The target is a TlpA family protein disulfide reductase from an Acidobacteriota bacterium.

Target sequence: MPAGSGAGAKDKVGRLPKDSVASNQLRTLDGRSFSLSDLRGQVVVLDFFAIWCGHSKQHIPTMTRFNNEDNKRGLQIIGLAVKDGDSTPDRVSKFIRDHGINYPVGMARDPEFVSYVDSSDVSVPQTLVYARDGRLVAHFRGHDDNIASELTSVIRRELEK

Starting antibody Fv, numbered sequentially along each chain: VH: EVKLEESGGGLVQPGGSMKLSCVASGFIFILYSMNWVRQSPEKGLEWVAEIKNKLRGGGTHYAESVKGRFTISRDDSKSSVYLQMNNLRPEDTGIYYCTRLTSDEDTYWGQGTLVTVSA VL: DIVLTQSPASLAVSLGQRATISCRASESLEYDGFNELNWFQQKPGQPPKLLIYSASKLASGVPARFSGSGSGTDFSLNIHPMEEDDIAMYFCQQTFSDVYTFGGGTKLEIK

All structures and changes in binding described here are computer predictions, not laboratory measurements.

## Round 1: heavy-chain Y32N and D106W

Y32, in CDR-H1, lies against target K83, D84 and G85, hydrogen-bonding to the K83 backbone and to target D110. D106, in CDR-H3, touches target K83.

The pair ranks lower than the starting design, which remains the incumbent. No reliable pose emerges. Losing the tyrosine's reach could matter, as could adding tryptophan's bulk.

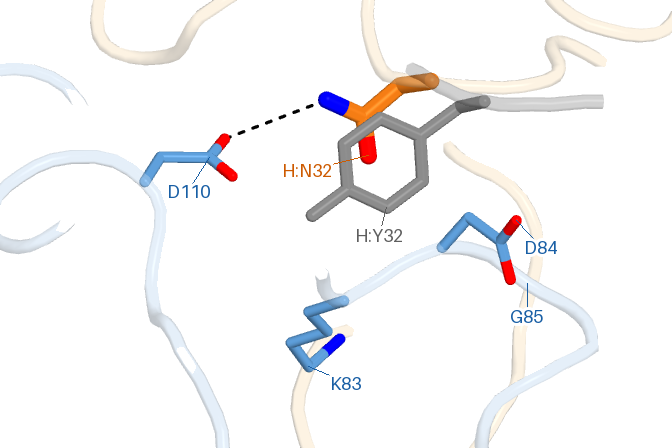
Heavy-chain Y32N beside target K83, D84, G85 and D110, with the old side chain gray, the new one orange and target residues blue. The close-ups each come from a single predicted structure, whose polar contacts are dashed; the description keeps to bonds found in a majority of the models.

## Round 2: light-chain D32W

This CDR-L1 aspartate rests against target K94 and forms a salt bridge with target R97.

The modelled interaction gets weaker, and the edit is dropped. The pose is uncertain, but a neutral ring probably suits these basic neighbors less than an acid does.

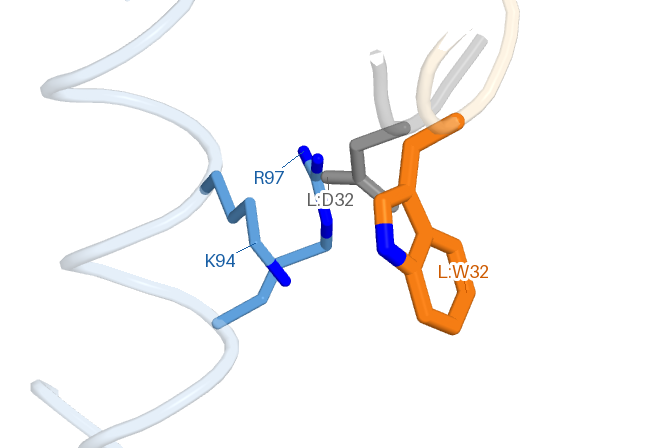
Light-chain D32W, laid onto the earlier pose, near target K94 and R97.

## Round 3: heavy-chain S103K

S103, in CDR-H3, only grazes target G85, T88 and R91.

Lysine ranks far higher and gives a new incumbent. It lies against target D86 and makes a backbone-to-backbone hydrogen bond with target G85. Elsewhere, salt bridges appear from heavy-chain R56 to target D84 and from light-chain D32 to target K94, while a few contacts fade. A long, positive side chain plausibly complements this acidic loop, although K103 forms no salt bridge itself.

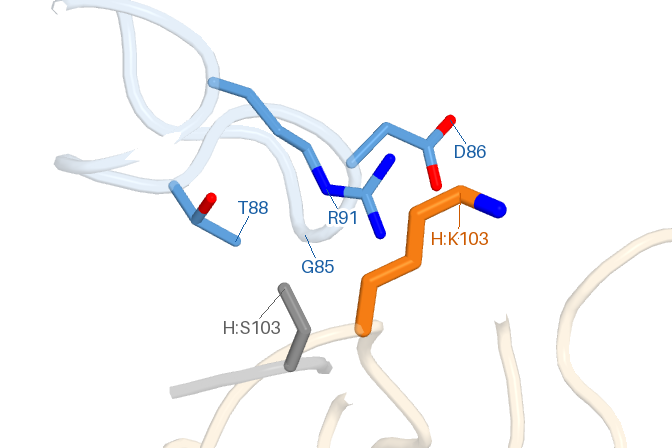
Heavy-chain S103K with target G85, D86, T88 and R91.

## Round 4: heavy-chain L31D and L55V

L31, in CDR-H1, packs against target D110, F113 and V122. L55, in CDR-H2, covers target W52, V122, S123 and V124.

The modelled interaction becomes much weaker, so both leucines stay. The complex cannot be placed with confidence. Aspartate brings charge to a largely hydrophobic patch and valine shortens the reach, but their effects cannot be separated.

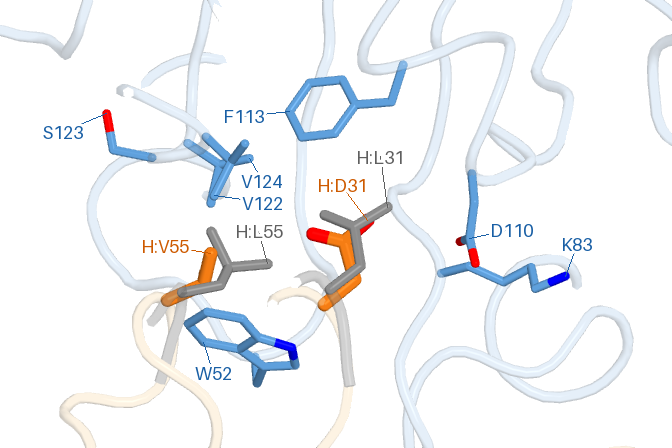
Heavy-chain L31D and L55V with target W52, D110, F113 and V122 to V124.

## Round 5: heavy-chain I30L and R56K

I30, in CDR-H1, touches target S119 and V122. R56, in CDR-H2, leans on target W52 and pairs with target D84 and D86.

This variant ranks higher and becomes the incumbent. L30 keeps only V122, while K56 keeps W52 and the D86 salt bridge. The contacts do not explain the gain, and neither edit can be credited alone.

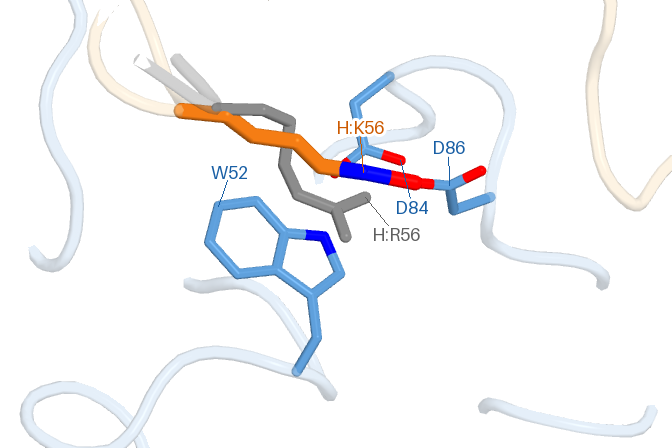
Heavy-chain R56K beside target W52, D84 and D86.

## Round 6: light-chain E36D

E36, in CDR-L1, forms a salt bridge with target R91.

The ranking is essentially unchanged, and the incumbent keeps E36. The shorter aspartate still reaches R91, suggesting that either acid serves here.

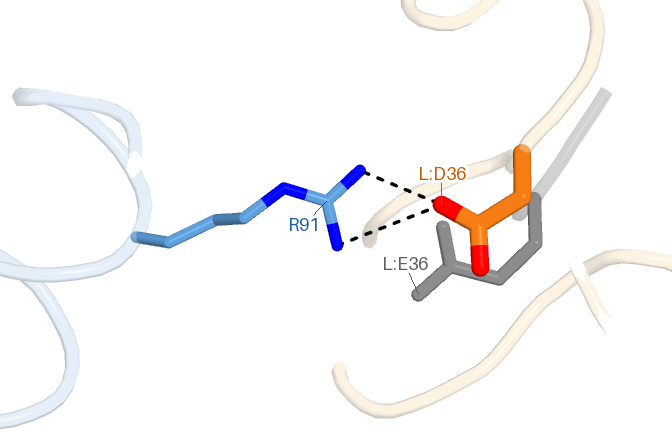
Light-chain E36D next to target R91.

## Round 7: heavy-chain L31T

The leucine at this position sits against target D110, F113 and V122.

Threonine weakens the modelled interaction and is not kept. It merely brushes target K83, D84 and F113, and heavy-chain L55 loses target V124. A short, polar side chain probably underfills this patch, a reading consistent with round 4.

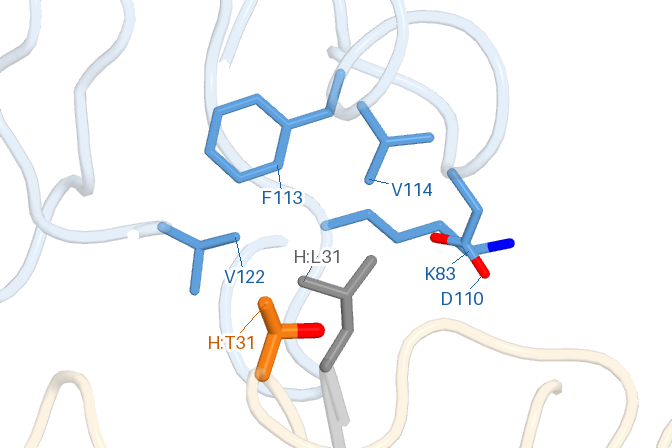
Heavy-chain L31T among target K83, D110, F113, V114 and V122.

## Round 8: heavy-chain L55W and light-chain D32W

L55 spans target W52 and V122 to V124. Light-chain D32 holds target K94 by a salt bridge and a backbone hydrogen bond, though it also lies near the like-charged target D98.

Together the tryptophans rank lower, and the incumbent stands. Heavy-chain W55 reaches only target V122 and S123, while light-chain W32 simply rests on K94. Since D32W also ranked lower alone, the lost charge pairing may account for the decline, leaving the effect of L55W uncertain.

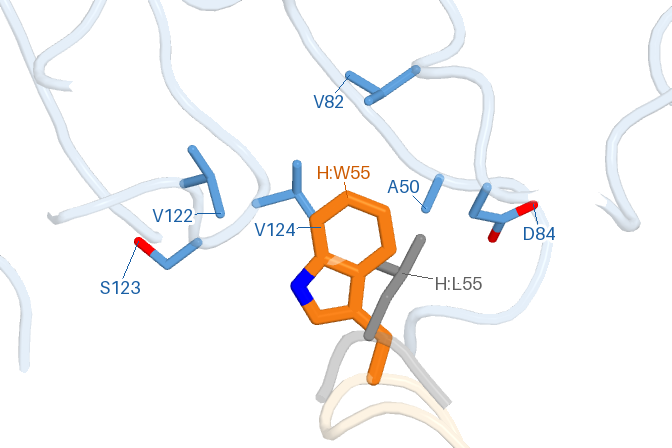
Heavy-chain L55W near target V82 and V122 to V124, with the old binder laid onto the new pose.

## Round 9: light-chain S54D

In the incumbent, this CDR-L2 serine hydrogen-bonds to target R91.

The modelled interaction holds about level, so serine stays. Aspartate turns the hydrogen bond into a salt bridge, which may add little because light-chain E36 already pairs with that arginine.

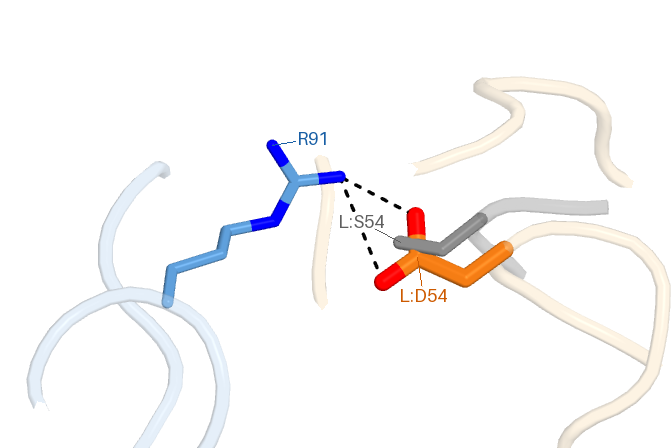
Light-chain S54D next to target R91.

## Round 10: heavy-chain D104S

D104, in CDR-H3, now touches only target T88.

With serine the modelled interaction gets stronger, making this the incumbent. S104 and heavy-chain T102 both gain hydrogen bonds to the target G85 backbone, and the backbone bond of heavy-chain K103 moves from G85 to target D86. A small, neutral side chain likely settles against this acidic loop more easily than another acid.

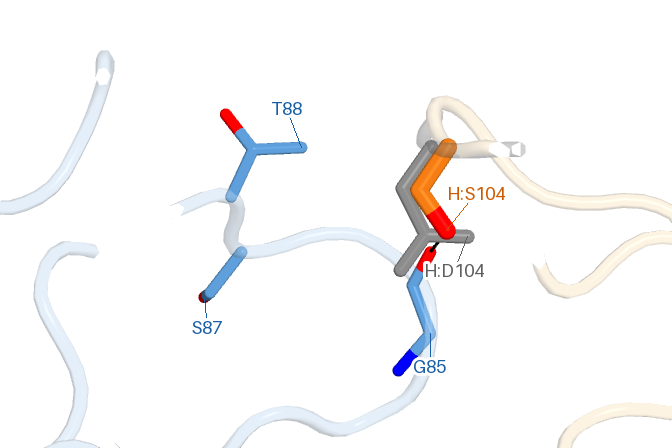
Heavy-chain D104S with target G85, S87 and T88.

## Round 11: heavy-chain Y32F

Y32 packs against target D84, G85 and D110, and hydrogen-bonds to D110.

Phenylalanine ranks lower and is set aside. The ring still meets D84 and G85, but both it and heavy-chain L31 lose D110. The tyrosine hydroxyl seems to anchor CDR-H1 there, something the much shorter asparagine of round 1 might also fail to do.

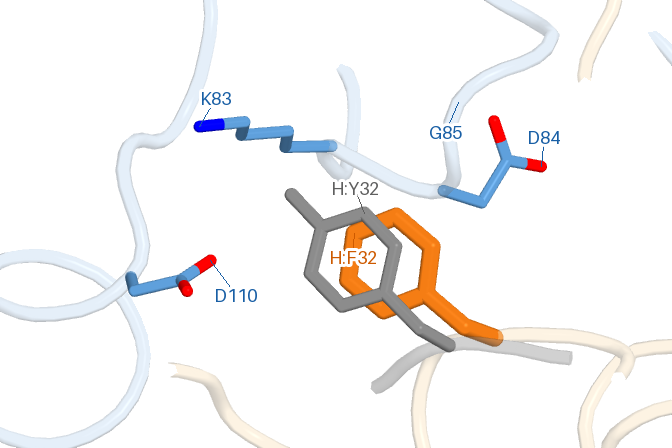
Heavy-chain Y32F beside target K83, D84, G85 and D110.

## Round 12: heavy-chain K103H

K103 lies along target D86 and hydrogen-bonds to it through the backbone.

The ranking falls sharply, and lysine stays. Histidine still touches D86, but its backbone bond shifts to target G85, and heavy-chain L31 loses target D110. These modest changes hardly explain so large a drop; a rigid, mostly neutral ring may be a poor substitute for a flexible, positive chain.

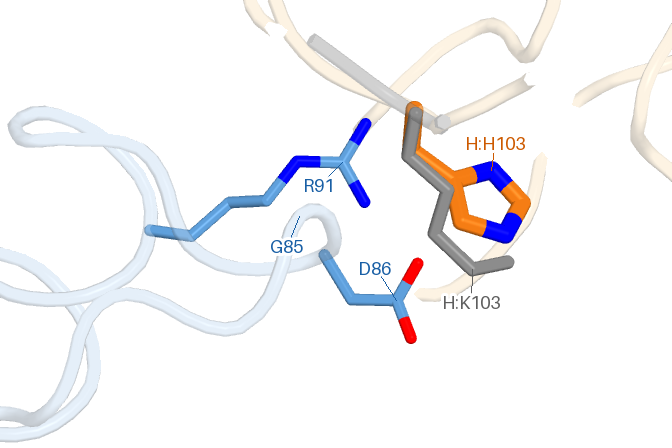
Heavy-chain K103H with target G85, D86 and R91.

## Round 13: heavy-chain I28E and Y32F

I28, in CDR-H1, rests on target D110 and V114, while Y32 bonds to D110 and touches target D84 and G85.

The combination gives a weaker modelled interaction and is discarded. E28 makes a backbone hydrogen bond to D110 and contacts target P111 and V114, but F32 again lets go of D110. Y32F ranked lower by itself, so we can only say that I28E does not rescue it.

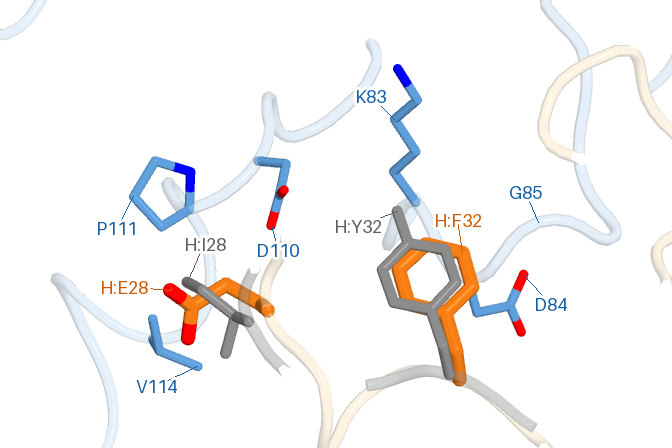
Heavy-chain I28E and Y32F with target K83 to G85, D110, P111 and V114.

## Round 14: heavy-chain K103S

This edit restores the starting serine in place of the lysine that packs against and hydrogen-bonds to target D86.

The reversion ranks lower, leaving the incumbent in place. Serine keeps those contacts and even adds a hydrogen bond to D86, so contacts alone do not explain the result. Lysine's advantage over both serine and histidine may come from its positive charge near the acidic loop.

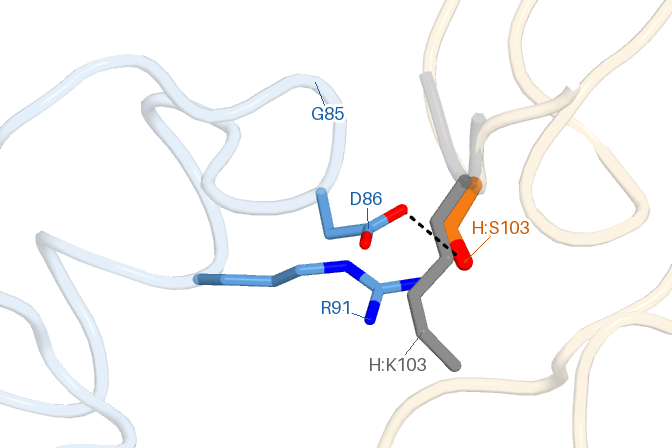
Heavy-chain K103S with target G85, D86 and R91.

## The final design

The best design comes from round 10 and ranks far higher than the start, with a confidently predicted interface. It carries heavy-chain I30L, R56K, S103K and D104S, and the original light chain.

Final sequence: VH: EVKLEESGGGLVQPGGSMKLSCVASGFIFLLYSMNWVRQSPEKGLEWVAEIKNKLKGGGTHYAESVKGRFTISRDDSKSSVYLQMNNLRPEDTGIYYCTRLTKSEDTYWGQGTLVTVSA VL: DIVLTQSPASLAVSLGQRATISCRASESLEYDGFNELNWFQQKPGQPPKLLIYSASKLASGVPARFSGSGSGTDFSLNIHPMEEDDIAMYFCQQTFSDVYTFGGGTKLEIK

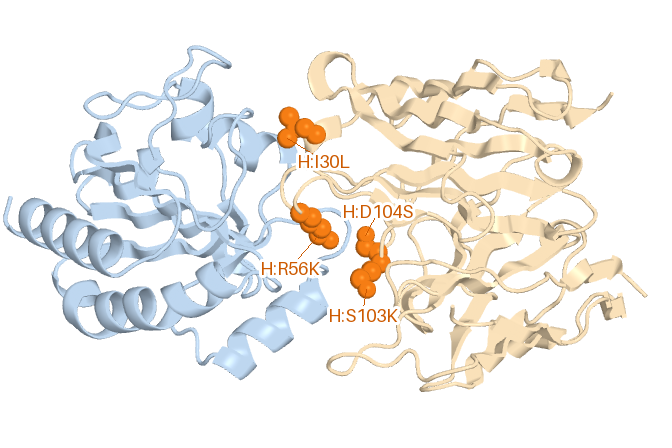
The final complex, with the target pale blue, the binder pale orange and the changed side chains as orange spheres.

## What this target wants

At the target's D84–D86 loop, the predictions favor lysine at heavy-chain 103 and a small, neutral hydrogen-bonding residue at 104, with a basic residue at 56 paired with target D86. At target D110, they favor the tyrosine hydroxyl of heavy-chain 32. Leucines at heavy-chain 31 and 55 cover the hydrophobic surface around target F113, V122 and W52, though 55 was never changed alone. On the light chain, acids at 32 and 36 meet target K94 and R91, with either acid tolerated at 36.

The predictions argue against histidine or serine at heavy-chain 103, short polar residues at heavy-chain 31, phenylalanine at heavy-chain 32 and tryptophan at light-chain 32. A second acid facing target R91 brings no predicted benefit.